# Antibody contacts with a SnoaL-like domain-containing protein

A surface that mixes hydrophobic side chains, charges and exposed backbone poses a chemical problem: a binder must cover the nonpolar groups while replacing the hydrogen bonds that polar groups make with water. Here an antibody Fv meets such a site on a SnoaL-like domain-containing protein. All structures and binding effects are computed predictions, not experimental measurements.

Target sequence: MIKREKAIQNYIDGYNQFDIDKMVSDFEEAIIFENIQGGETNMSLTGLTSFKQQAEQAKAYFSSRTQSITSFKHFENETEIEINYFAVLGIDFPNGLKKGQELNLKGKSIFEFSGDKISKLTDIS

Starting Fv: VH: QVQLVQSGAEVKKPGASVKVSCKASGYNFTDGYMNWMRQAPGQGLEWMGWILLDEDVPTYADKFQGRVTFTLDTSISTAYMELSRLRSDDTAVYYCARYEKRKDRYIIQYWGQGTLVTVSS VL: DVVMTQSPLSLPVTLGQPASISCRSSQSHVNSLGNTSFHWYLQKPGQSPQLLIYLVSNRASGVPDRFSGSGSGTDFTLKISRVEAEDVGVYYCMQTGAVLSTFGQGTKLEIK

Numbering is sequential along each chain. Binder residues are marked VH or VL, and all others belong to the target. Each step mutates the baseline, the best design so far.

## The target loop around P94 and N95

Step 1 changes W to M at VH position 50 and G to H at VL position 97. The tryptophan rests against I91 and P94, and the glycine backbone hydrogen-bonds to N95. Against the baseline, the variant loses heavily on predicted affinity. No reliable pose emerges. Lost aromatic packing or crowding at the glycine site could be responsible.

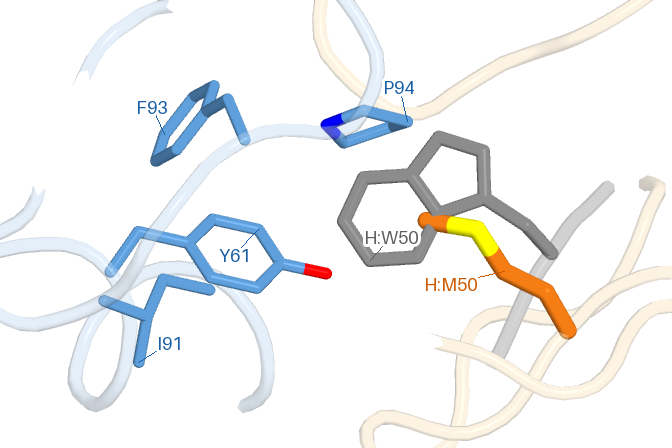
W to M at VH position 50, with the old side chain gray, the new one orange, and target Y61, I91, F93 and P94 blue. Throughout, dashed lines are the polar contacts of just the one model drawn; the text follows the consensus of the predictions, so the two can differ.

Step 2 changes H to P at VL position 29 and T to P at VL position 36. Neither original residue touches the target consistently. Predicted affinity decreases relative to the baseline. The prolines make no steady contact either, but VH R105 loses its hydrogen bond to the N95 backbone while VL L33 meets G96. Proline may act indirectly by reshaping CDR-L1.

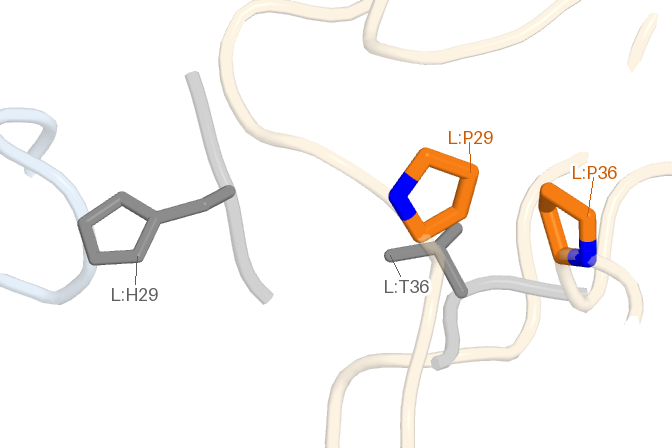
H to P at VL position 29 and T to P at VL position 36, with the old binder overlaid on the new pose and no target residue close enough to draw.

Step 3 changes N to Q at VL position 35, which grazes N95, and G to N at VL position 97, whose backbone bonds to it. The pair is predicted to make a poorer binder. VL Q35 gains a backbone hydrogen bond to N95, but VL N97 loses the glycine's. Together with step 1, this suggests that a side chain fits poorly at VL position 97, although neither step isolates it.

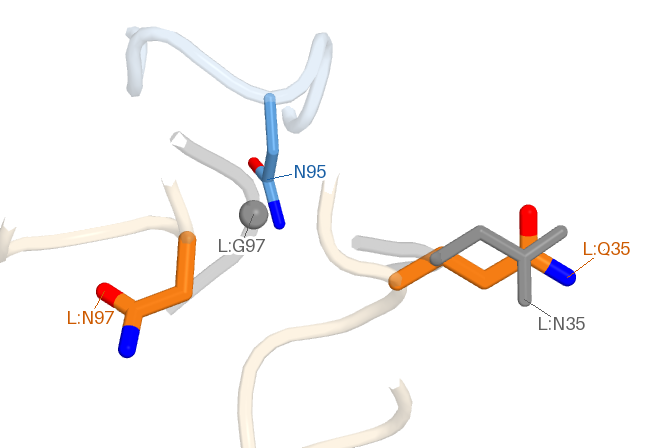
G to N at VL position 97 and N to Q at VL position 35, beside target N95.

Step 4 changes Y to F at VH position 33 and K to V at VH position 101. The tyrosine packs against F93 and P94 and hydrogen-bonds to the backbone of D92 and F93, while the lysine lies near K98. With these mutations, binding should weaken sharply. The complex cannot be modelled with confidence. Losing the tyrosine hydroxyl may cost more than any relief of charge repulsion returns.

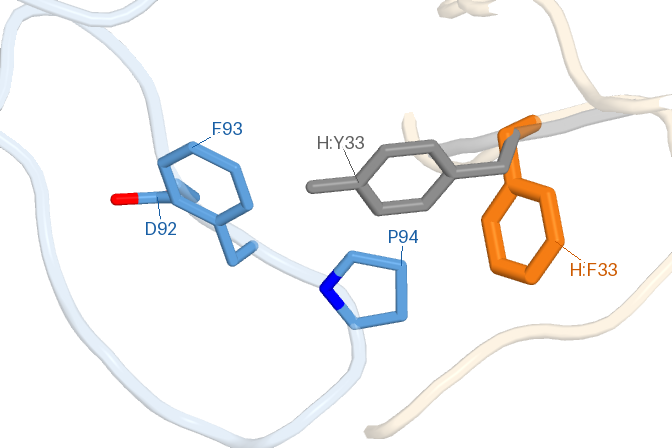
Y to F at VH position 33, overlaid on the earlier pose with target D92, F93 and P94.

Step 5 changes K to R at VH position 101, near K98, and L to F at VL position 33, which touches L97 and bonds through its backbone to N95. The variant is predicted to bind far less strongly than the baseline. Arginine retains the positive charge, but without a dependable pose the contacts cannot explain the loss.

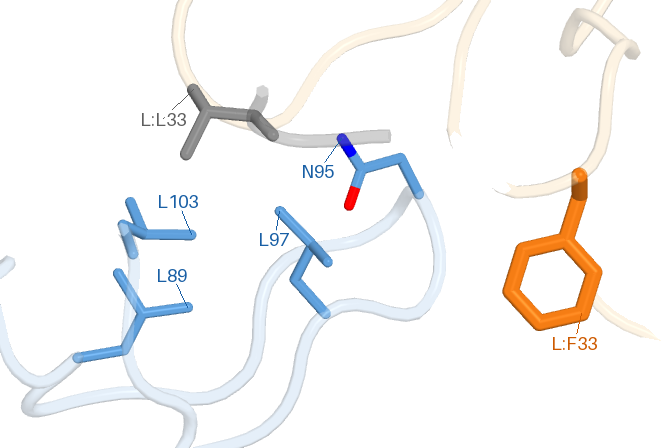
L to F at VL position 33, overlaid on the earlier pose with target L89, N95, L97 and L103.

## Hydrophobic patches and the target helix

Step 6 changes S to D at VL position 32, which lies against L105, and V to M at VL position 99, which brushes Y61 and F93. The mutations make predicted binding much weaker. No convincing pose is found. A carboxylate beside leucine could be costly to desolvate, or the long methionine may fit badly.

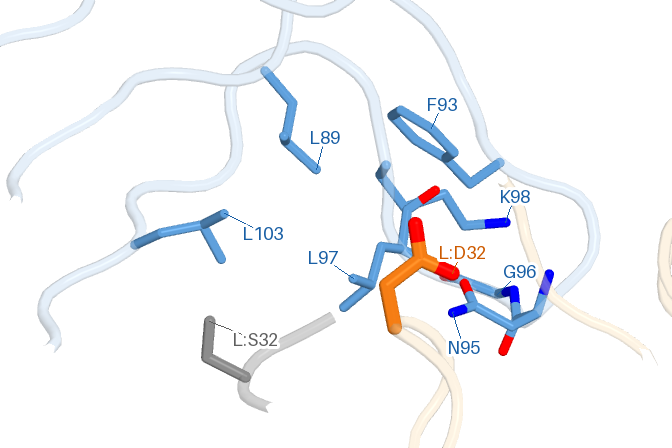
S to D at VL position 32, overlaid on the earlier pose near target F93, N95, L97, K98 and L103.

Step 7 changes W to L at VH position 50, over I91 and P94, and L to T at VL position 100, against M43. The variant loses to the baseline by a wide margin in computed affinity. Its placement is uncertain. Both mutations remove nonpolar surface, and, as in step 1, a smaller aliphatic group may be no substitute for the indole ring.

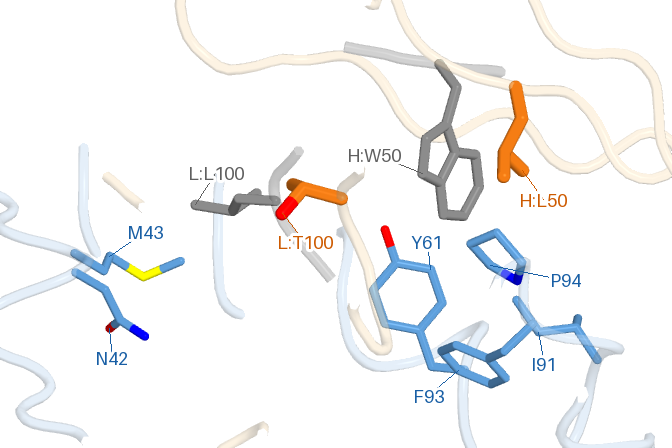
W to L at VH position 50 and L to T at VL position 100, with target M43, Y61, I91, F93 and P94.

Step 8 changes V to W at VH position 57, which contacts A60 and I91, and Q to N at VL position 27, which skims Q37 and N42. Modelled affinity falls below the baseline. VH W57 packs against Q57 and A60 and bonds to the Q57 backbone, while VL N27 makes only glancing contacts. However, VH position 57 loses I91 and VH W50 loses P94, suggesting that the larger ring gains helix contact at the expense of the target loop.

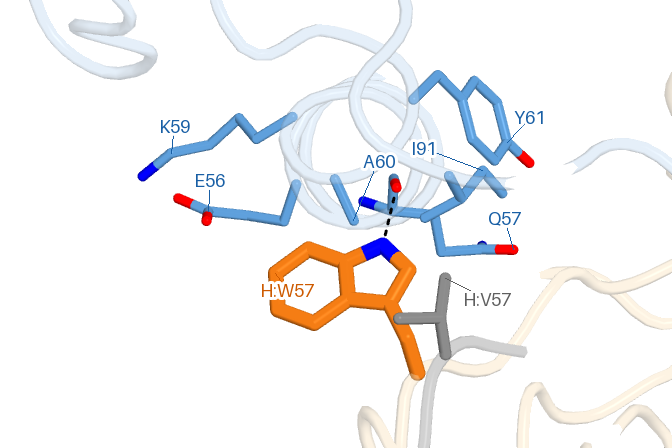
V to W at VH position 57, with target Q57, A60, Y61 and I91.

## CDR-L1 and the loop's polar contacts

Step 9 changes E to K at VH position 55, the salt-bridge partner of K99, and L to F at VL position 33, which contacts N95 and L97. The pair is predicted to leave binding about the same, and the baseline is kept. VH K55 packs against I91 but sits near the like-charged K99. VL F33 keeps both leucine contacts and adds F62 and L103. Extra packing may offset the lost salt bridge, or that bridge may contribute little.

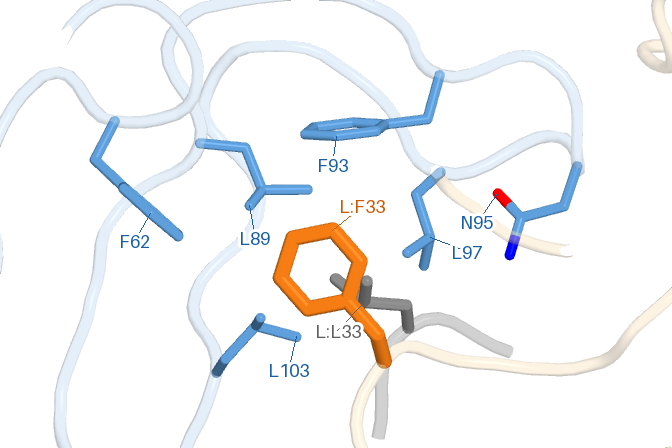
L to F at VL position 33, among target F62, N95, L97 and L103.

Step 10 changes H to P at VL position 29, which has no steady contact, and L to F at VL position 33, beside N95 and L97. The hold on the target is expected to weaken greatly. VL P29 still lacks a steady contact, VL F33 now only grazes G96, L97 and Q101, and VH R105 loses its bond to N95. That loss recurs from step 2, pointing to the shared proline as a likely source of loop distortion.

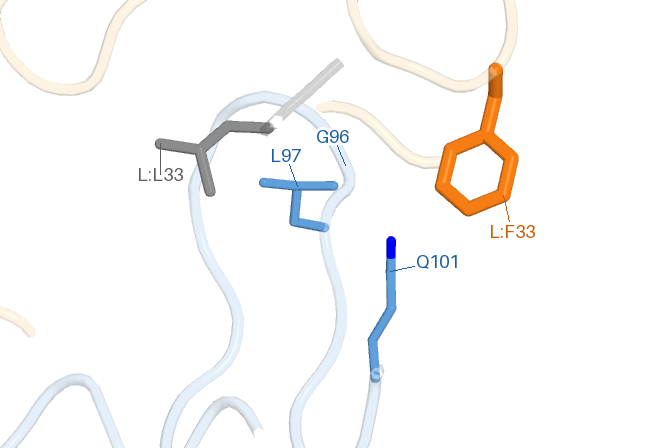
L to F at VL position 33, with the old binder overlaid on the new pose near target G96, L97 and Q101.

Step 11 changes R to H at VH position 105, which packs against N95 and bonds to its backbone, and Q to H at VL position 27, in light contact with Q37 and N42. The variant is predicted to bind about as strongly as the baseline and is not retained. VH H105 keeps only the packing, while VL H27 rests on Q37 and E40 and bonds to their backbones. These gains may balance the lost hydrogen bond and the salt bridges to K98 and K99, which also disappear.

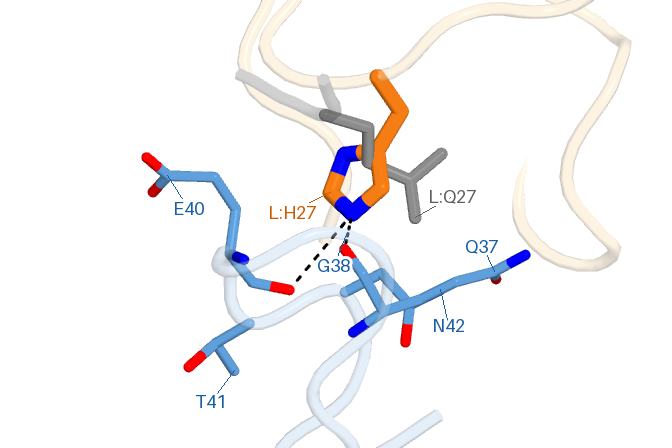
Q to H at VL position 27, with target Q37, G38, E40, T41 and N42.

## The surface spanning M43, Y61 and the P94 loop

Step 12 changes Y to M at VH position 33, which engages D92, F93 and P94, and L to N at VL position 100, which covers M43. The pair makes computed binding far weaker and yields no trustworthy pose. Methionine lacks the tyrosine's ring and hydroxyl, and polar asparagine is an unlikely partner for M43, so either could be responsible.

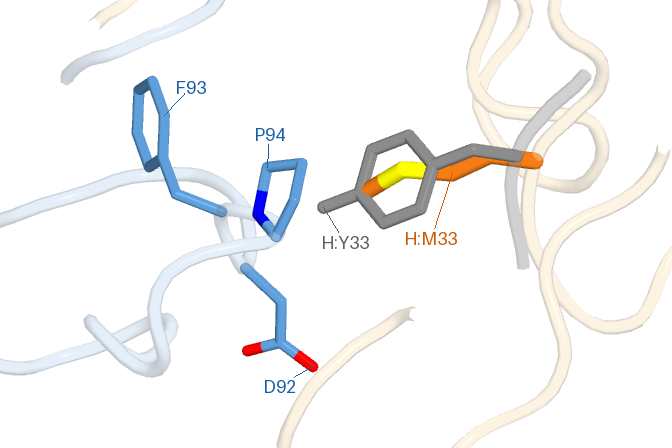
Y to M at VH position 33, with target D92, F93 and P94.

Step 13 changes P to T at VH position 58, which brushes Q57 and Y61, and S to N at VL position 37, which has no consistent contact. The variant wins on predicted affinity and becomes the baseline. VH T58 hydrogen-bonds to Q57, and VL N37 packs against N95 and bonds to its backbone. VL Q27 also gains bonds to the Q37 and E40 backbones. Together these polar contacts appear to outweigh the loss of the K99 salt bridge and of contact between VH Y33 and target F93.

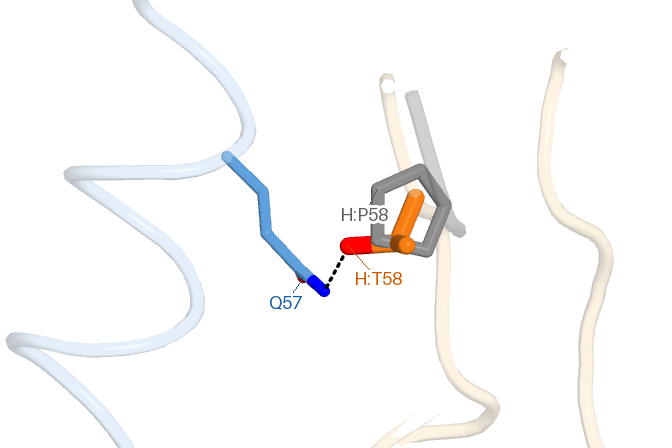
P to T at VH position 58, beside target Q57.

Step 14 changes W to R at VH position 50 and L to M at VL position 33, which in this baseline touch P94 and G96, respectively. Predicted affinity drops steeply. No reliable pose remains. Every replacement of VH W50 accompanies a large loss, which suggests that its ring matters, though each comes with another mutation.

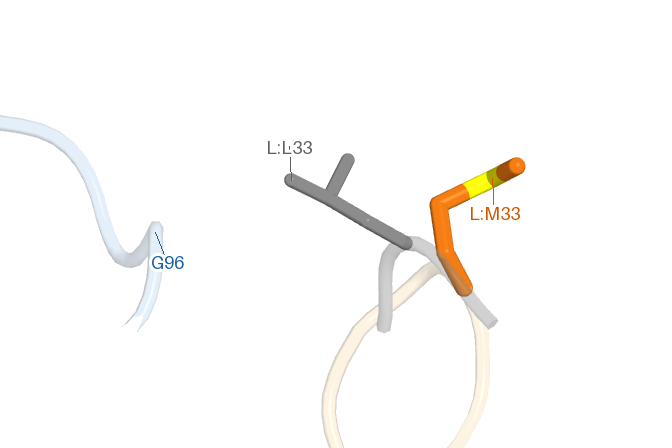
L to M at VL position 33, overlaid on the earlier pose with target G96.

Step 15 changes G to N at VL position 34, which lacks a steady contact, and V to L at VL position 99, which now rests against Y61. The pair is predicted to give a better binder, and both mutations are kept. VL L99 spans Y61 and F93, whereas VL N34 only grazes N95. VH Y33 regains its packing against F93, and hydrogen bonds to Y61 and Q53 appear, although some CDR-L1 contacts lapse. Fuller coverage of the aromatic pair is a plausible cause, but the two mutations are not tested separately.

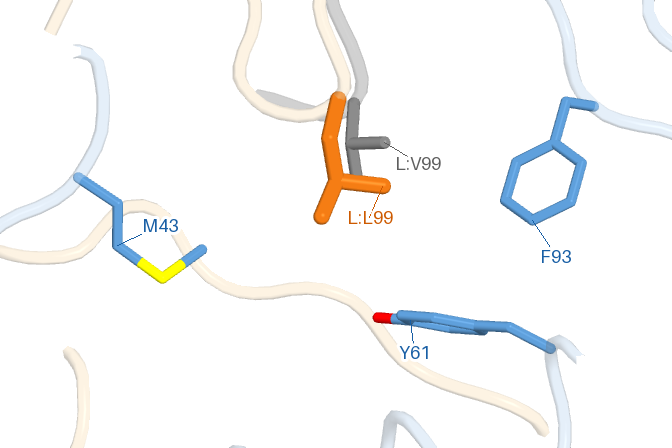
V to L at VL position 99, with target M43, Y61 and F93.

## The whole interface

The best design carries P to T at VH position 58, together with G to N at position 34, S to N at position 37 and V to L at position 99 of VL. It is predicted to bind far better than the starting Fv, with a confidently modelled interface.

Final Fv: VH: QVQLVQSGAEVKKPGASVKVSCKASGYNFTDGYMNWMRQAPGQGLEWMGWILLDEDVTTYADKFQGRVTFTLDTSISTAYMELSRLRSDDTAVYYCARYEKRKDRYIIQYWGQGTLVTVSS VL: DVVMTQSPLSLPVTLGQPASISCRSSQSHVNSLNNTNFHWYLQKPGQSPQLLIYLVSNRASGVPDRFSGSGSGTDFTLKISRVEAEDVGVYYCMQTGALLSTFGQGTKLEIK

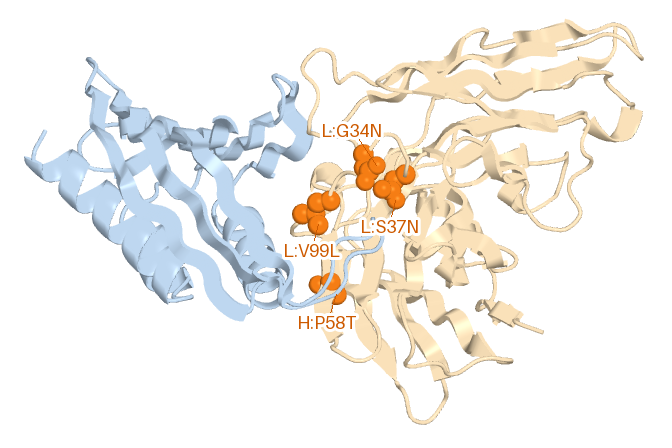
The final complex, with the target pale blue, the binder pale orange and side chains that differ from the start as orange spheres.

The predictions favor aromatic residues against the target loop: VH W50 over P94, and VH Y33, which also bonds to the D92 backbone. They favor leucines at VL positions 99 and 100 to cover Y61, F93 and M43. Around this core, they favor compact hydrogen-bonding residues, with VH T58 facing Q57, and VL N37 and the VL G97 backbone holding N95. Because all mutations come in pairs, these individual preferences remain inferences.

The same predictions argue against proline at VL position 29, a side chain at VL position 97, a bulky ring at VH position 57, a polar residue at VL position 100 and possibly an acid at VL position 32. The salt bridge to K99 appears dispensable, whereas packing over P94 and hydrogen bonding around N95 appear worth preserving.